The surface our binder covers is mostly helical, rich in lysine and arginine, with a threonine and a phenylalanine lying among the charges. It belongs to a DUF2132 domain-containing protein, and the binder is an antibody Fv.

Here is the target: MRIFPTEHSMSTAQHNALHGKTLEQILTELVAHYQWHGLAERIDVRCFKSNPTIKSSLTFLRKTPWAREKVEQLYVKLQRQA

And here is our starting design: VH: QVQLQESGPGLVKPSETLSLTCTVSGFSVSNEIFHWVRQAPGKGLEWLGVIIVGIATYYNTPFTSRLTISVDTSKNQFSLKLSSVTAADTAVYYCARNEDEYFDHWGQGTLVTVSS VL: EIVLTQSPDFQSVTPKEKVTITCRASQSVGTDLHWYQQKPDQSPKLLIKHATTLASGIPSRFSGSGSGTDFTLTINSLEAEDAATYYCQQVTWGPDTFGQGTKLEIK

Every structure and outcome we discuss is computed, with effects judged at the predicted interface, and none is measured. Antibody residues carry HC for the heavy chain or LC for the light chain and are numbered sequentially along each. Residues without a prefix are the target's.

At the start, HC I33 and HC I52 rest against S56 and T59. Around them, acidic side chains form salt bridges: HC E32 and HC E99 with K55, HC E101 and LC D32 with R62, and LC D96 with K63. Each trial mutates the best design so far, the baseline, and is compared with it.

## Trial 1: Two isoleucines in CDR-H2

We begin with HC I52E and HC I55Q together, and predicted affinity worsens sharply. In the baseline, HC I52 lies against S56, T59 and F60, and HC I55 against C47. The variant cannot be placed reliably on the target. Burying polar groups, especially a charge, where hydrocarbon used to sit is probably costly, but we cannot apportion the blame. We keep both isoleucines.

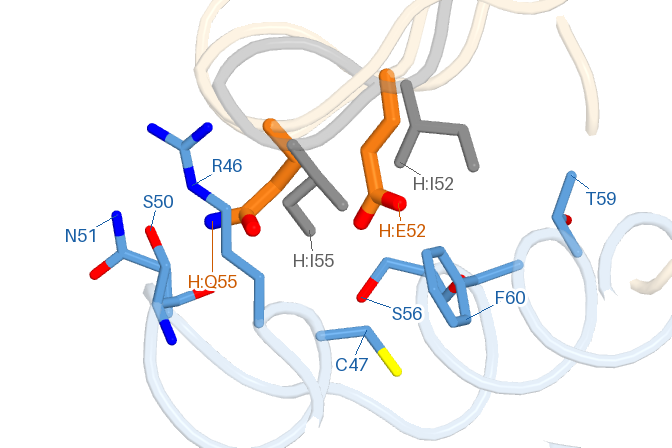
HC I52E and HC I55Q are overlaid on the baseline pose near C47, S56, T59 and F60, with old side chains gray, new ones orange and target residues blue. Each close-up shows one of several predicted models, with close polar atoms joined by dashes; the description keeps to bonds found in a majority of the models.

## Trial 2: Neighbours in CDR-L3

The pair LC T92E and LC W93Q is modelled as strongly affinity-reducing. Beforehand, the backbone of LC T92 hydrogen-bonds to R68, and LC W93 leans on the same arginine. Afterwards, no dependable binding mode emerges. A glutamate near an arginine sounds attractive, but with two mutations at once we cannot read its own effect. The baseline stands.

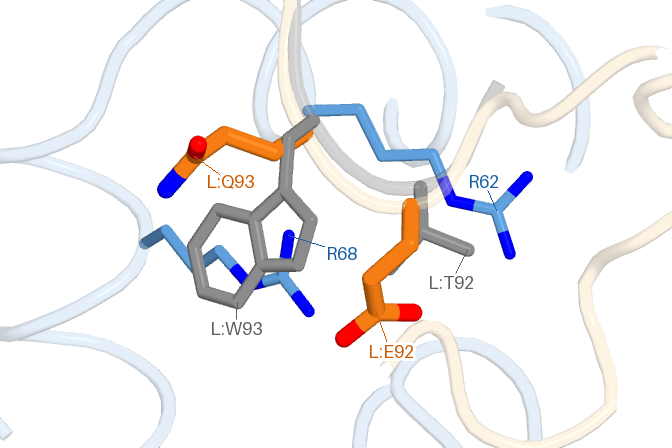
LC T92E and LC W93Q are overlaid on the baseline pose beside R62 and R68.

## Trial 3: The CDR-L3 tryptophan alone

What LC W93Q alone does to predicted binding is weaken it greatly. The ring that lay against R68 gives way to a flexible amide, and again the complex is uncertain. This mutation is therefore enough to cause a large loss without its earlier partner. The contacts cannot tell us whether the missing ring or the added glutamine is responsible. We set it aside.

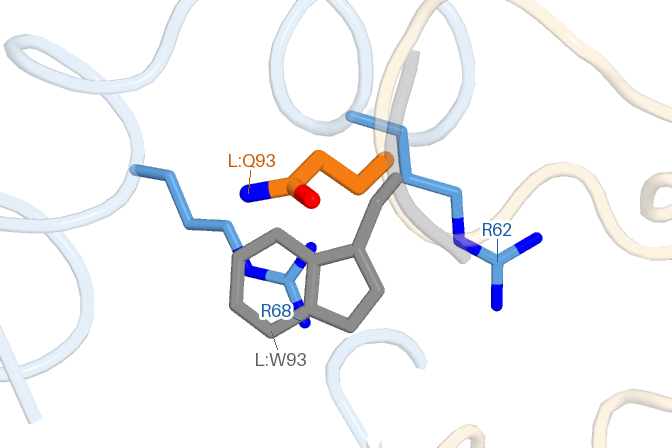
LC W93Q is superimposed on the baseline pose, with R62 and R68 drawn.

## Trial 4: The CDR-H2 glycine

Binding after HC G54P is predicted to be much weaker. The glycine only grazes R46 and S50, and the proline variant has no trustworthy placement. With so little contact to lose, the likelier cause is loop shape: glycine allows backbone angles that proline forbids, and proline has no backbone NH to donate. The glycine stays.

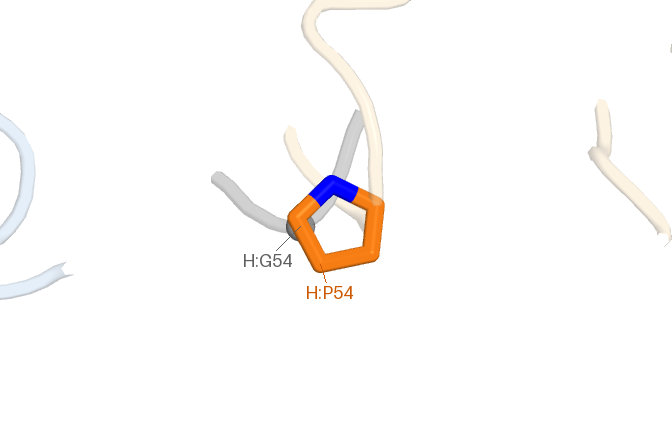
HC G54P is overlaid on the baseline pose, with no target residue near enough to draw.

## Trial 5: An aromatic ring in CDR-L3

Next comes LC T92Y, and predicted affinity improves greatly. The backbone hydrogen bond to R68 survives, and the tyrosine now also lies against that arginine. An aromatic face suits arginine's long chain and flat charged end, which plausibly explains part of the gain. The neighbours engage further too: LC W93 meets P65, and the LC G94 backbone hydrogen-bonds to K63. This becomes our baseline.

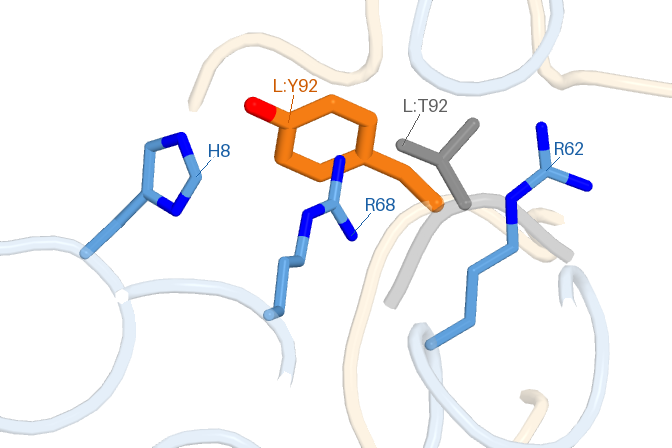
LC T92Y is shown with H8, R62 and R68.

## Trial 6: Histidine in CDR-H3

HC E101H comes out as strongly affinity-reducing in the prediction. The glutamate forms a salt bridge with R62 and hydrogen-bonds to both the side chain and backbone of T59. Histidine still fits, touching L58, T59 and R62 and hydrogen-bonding to the latter two. But the salt bridge and the bond to the T59 backbone are gone, and a largely neutral ring apparently cannot make up for them. We keep the glutamate.

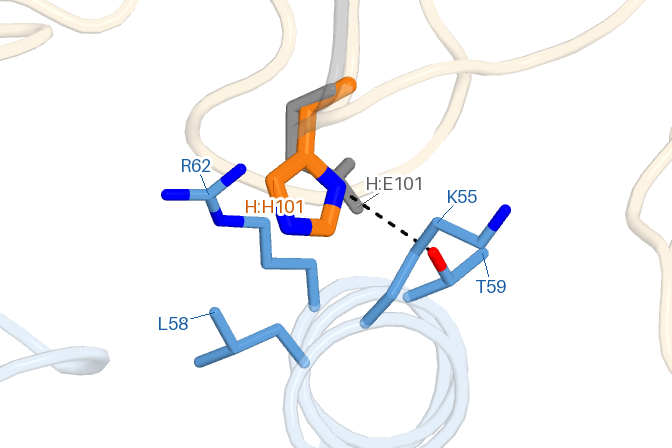
HC E101H is shown among K55, L58, T59 and R62.

## Trial 7: A longer aliphatic side chain in CDR-L3

What LC V91L does to modelled binding is weaken it severely. The valine just brushes R62, and with leucine no reliable complex is found. Perhaps the extra reach crowds the residues gathered around that arginine, though the contacts do not establish this. The baseline is unchanged.

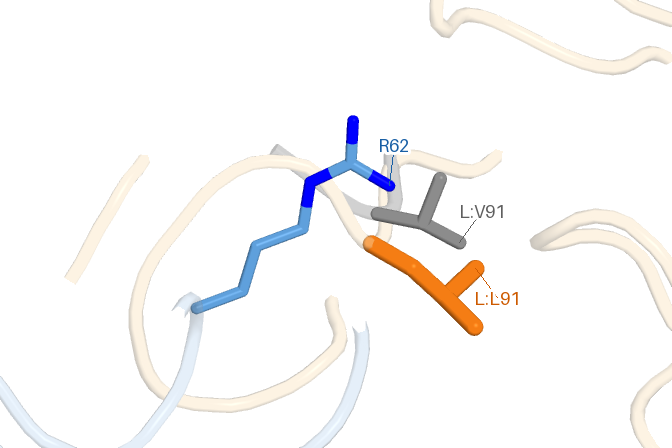
LC V91L is shown next to R62.

## Trial 8: Moving the ring along CDR-L3

Binding after LC V91W with LC Y92T is expected to be far weaker. We give up the tyrosine lying against R68, put a bulky ring where valine skimmed R62, and get no credible placement. Notice that this variant is simply the starting design plus LC V91W. Since the start does have a defined interface, the tryptophan probably adds trouble of its own, consistent with limited room here. We take neither mutation.

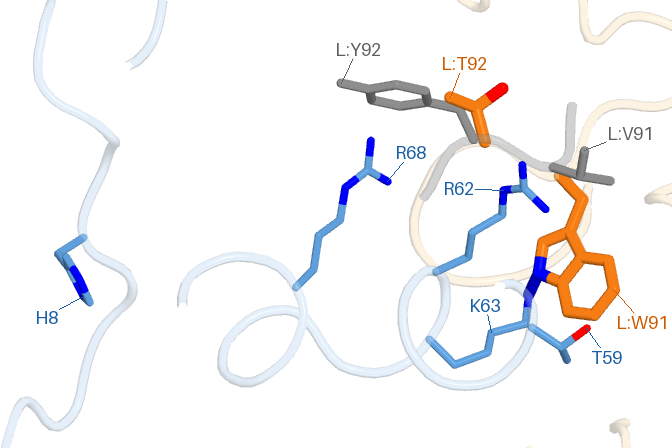
LC V91W and LC Y92T are shown with H8, T59, R62, K63 and R68.

## Trial 9: A hydroxyl in CDR-H2

Now we make HC Y58F, and computed affinity improves. The tyrosine rests on K63 and hydrogen-bonds to T64. Phenylalanine gives up that bond, keeps K63, and adds contact with F4 and F60. A hydrogen bond must repay the cost of taking its partners out of water, and here nonpolar contact seems the better bargain. We carry HC Y58F forward alongside LC T92Y.

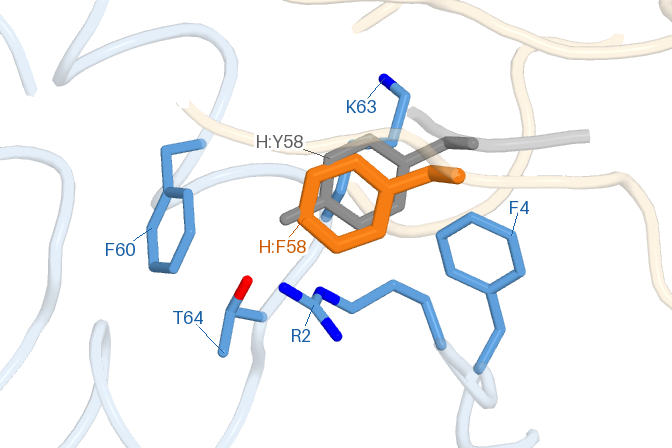
HC Y58F is shown with F4, F60, K63 and T64 nearby.

## Trial 10: CDR-H3 and CDR-L3 together

The combination of HC N98Q and LC W93A is predicted to be affinity-enhancing. In the baseline, HC N98 makes a backbone hydrogen bond to K55, whereas the longer glutamine bonds to T59. LC W93 by now spreads across P5, E7, H8, P65 and R68, while alanine makes only glancing contact with R62 and R68.

The surroundings shift as well. HC N31 settles against N51, HC E99 loses its salt bridge to K55, and HC D100 is no longer close to the like-charged E24. HC E101 approaches E24 instead, meets L58 and loses a hydrogen bond to T59.

This mixed picture does not clearly explain the gain, and neither mutation can claim it alone. We do learn that the tryptophan is dispensable in this setting, although glutamine there fared badly in the starting design. Both mutations join the baseline.

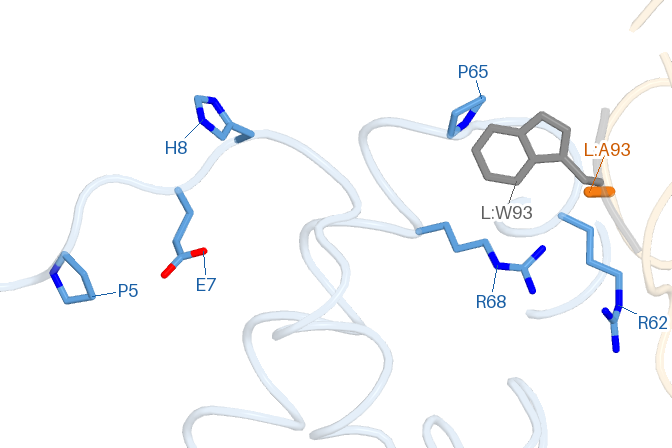
LC W93A is shown with P5, E7, H8, R62, P65 and R68.

## Trial 11: Arginine in CDR-H2

What HC F58R does to predicted binding is weaken it drastically. The phenylalanine sits against F60 and K63, and the arginine variant cannot be positioned with confidence. We remove the ring that tyrosine and phenylalanine both supply and bring a positive charge near a lysine, and either could hurt. Phenylalanine stays.

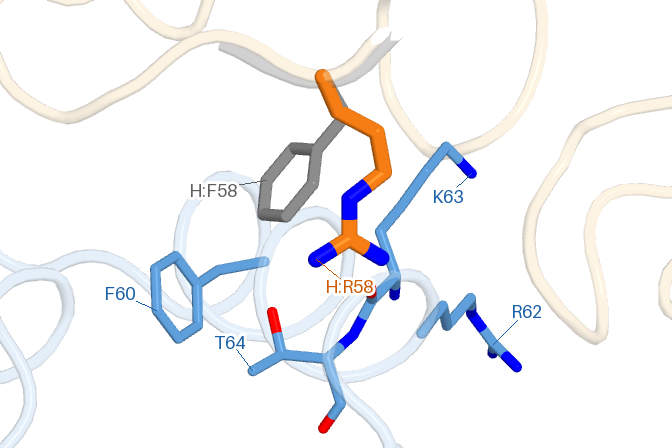
HC F58R is overlaid on the baseline pose near F60, R62, K63 and T64.

## Trial 12: Amide to acid in CDR-H3

Binding after HC Q98E is predicted to be about the same. Glutamate keeps the glutamine's hydrogen bond to T59 and also nestles against that residue. HC E99 regains its salt bridge with K55, and HC E101 is no longer near E24. These changes look helpful yet bring no clear advantage, perhaps because partly burying another charge offsets them. The baseline keeps glutamine.

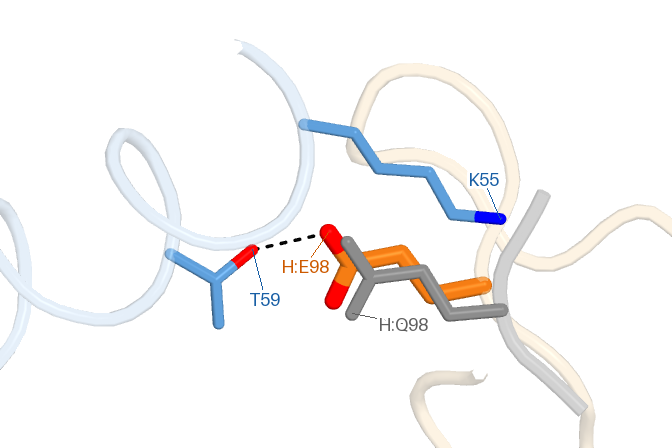
HC Q98E is shown beside K55 and T59.

## Trial 13: Acid to amide in CDR-H3

We turn to HC E101Q, and predicted affinity falls steeply. The glutamate touches L58 and R62 and forms a salt bridge with the arginine, despite having E24 nearby. Glutamine has nearly the same shape without the charge, and it yields no dependable complex. Together with the histidine result, this suggests that the negative charge itself matters. We leave the glutamate in place.

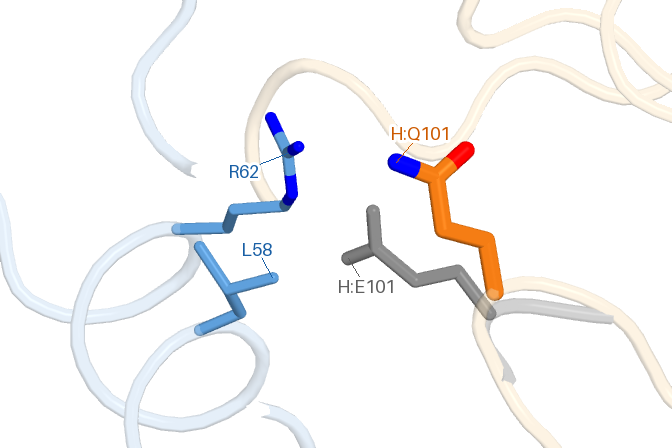
HC E101Q is superimposed on the baseline pose beside L58 and R62.

## Trial 14: The CDR-L3 glycine

LC G94K is computed to be strongly affinity-reducing. The glycine works through its backbone, hydrogen-bonding to the backbone of R62 and to K63. With lysine, the binding mode is unresolved. Such a close approach probably leaves little room for a side chain, least of all a positive one beside two basic residues. We retain glycine.

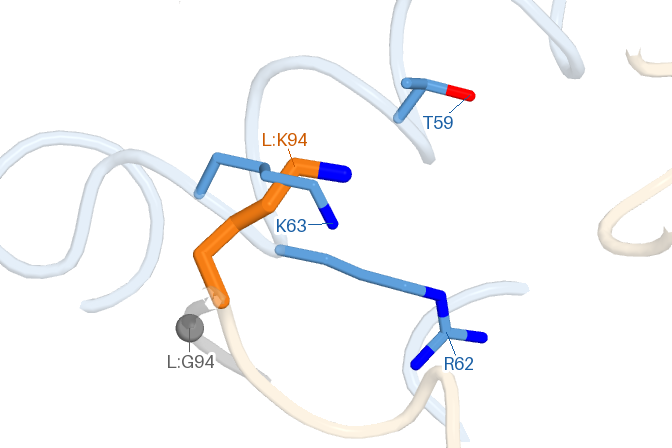
LC G94K is overlaid on the baseline pose near T59, R62 and K63.

## Trial 15: Exchanging charge between the chains

What HC Q98E and LC D32N together do to predicted binding is leave it roughly as it is. HC E98 again bonds to and rests on T59, with the same changes around K55 and E24 as before. In CDR-L1, the LC D32 salt bridge to R62 becomes a hydrogen bond from asparagine. Since HC Q98E alone is about neutral, this light-chain charge appears dispensable, at least in this pairing. The baseline does not change.

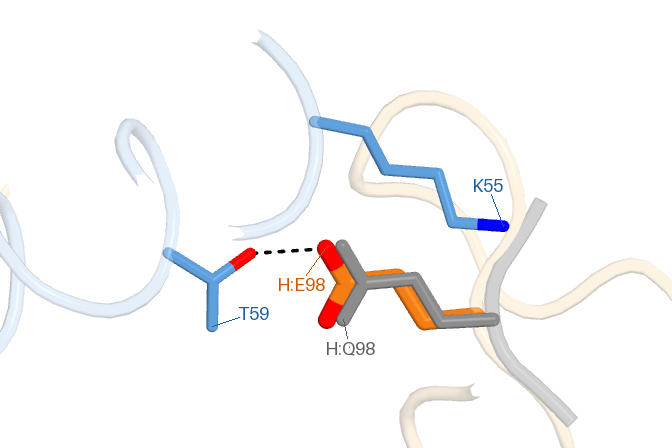
HC Q98E, one mutation of the pair, is shown with K55 and T59.

## Trial 16: Side-chain size in CDR-H2 and CDR-L3

Binding after HC I52S with LC D96W is modelled as far weaker. Serine removes most of the hydrocarbon covering S56, T59 and F60, while tryptophan replaces the acid paired with K63. No reliable structure of the complex results. Either mutation could be responsible, and neither is kept.

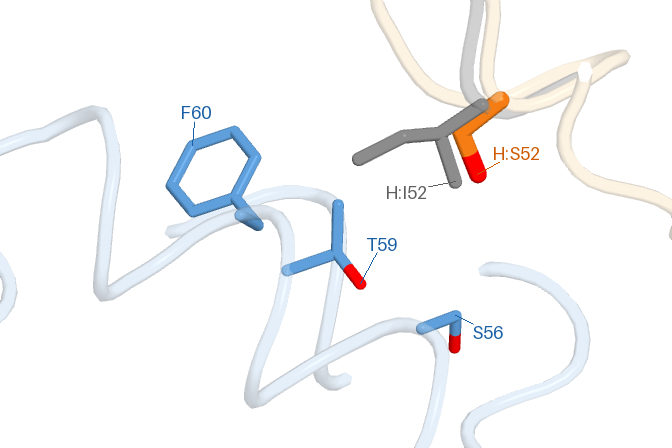
HC I52S is overlaid on the baseline pose against S56, T59 and F60.

## What this target wants

The best design overall is the one from trial 10, carrying HC Y58F, HC N98Q, LC T92Y and LC W93A. It is predicted to bind far better than the start, with a confidently modelled interface.

Here is its sequence: VH: QVQLQESGPGLVKPSETLSLTCTVSGFSVSNEIFHWVRQAPGKGLEWLGVIIVGIATFYNTPFTSRLTISVDTSKNQFSLKLSSVTAADTAVYYCARQEDEYFDHWGQGTLVTVSS VL: EIVLTQSPDFQSVTPKEKVTITCRASQSVGTDLHWYQQKPDQSPKLLIKHATTLASGIPSRFSGSGSGTDFTLTINSLEAEDAATYYCQQVYAGPDTFGQGTKLEIK

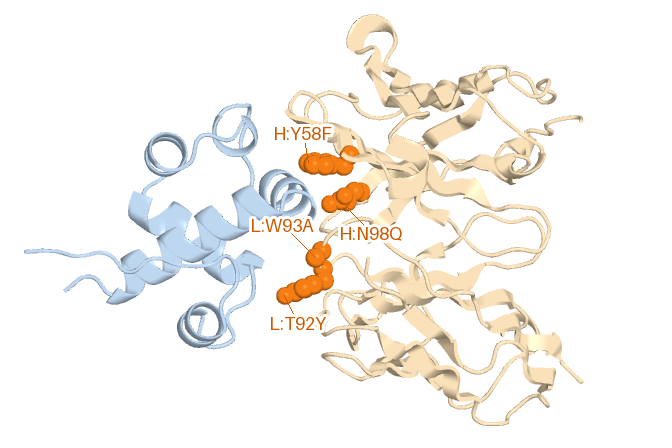
The whole final complex has the target in pale blue, the binder in pale orange and the side chains that differ from the start as orange spheres.

The predictions favor a nonpolar centre. HC I33, HC I52, HC I55 and HC A56 cover the patch around C47, S56, T59 and F60, and phenylalanine is the best residue tried at HC 58, against F60 and K63. At LC 92 they favor tyrosine lying against R68, the clearest gain from a single mutation.

Around that centre they favor acids facing the basic residues, though not equally. HC E101 seems to need its charge for R62, while a hydrogen bond to the same arginine can suffice at LC 32. HC E32 and LC D96 pair with K55 and K63, but neither is tested alone. At HC 98, glutamine and glutamate serve T59 about equally well, and alanine at LC 93 is supported only alongside HC N98Q and the earlier gains.

Finally, the predictions favor keeping glycine at HC 54 and LC 94, where the backbone does the bonding, and valine over larger residues at LC 91. They argue against neutralizing HC E101, against placing positive side chains near R62 and K63 and, on the weaker evidence of paired mutations, against making the nonpolar centre polar.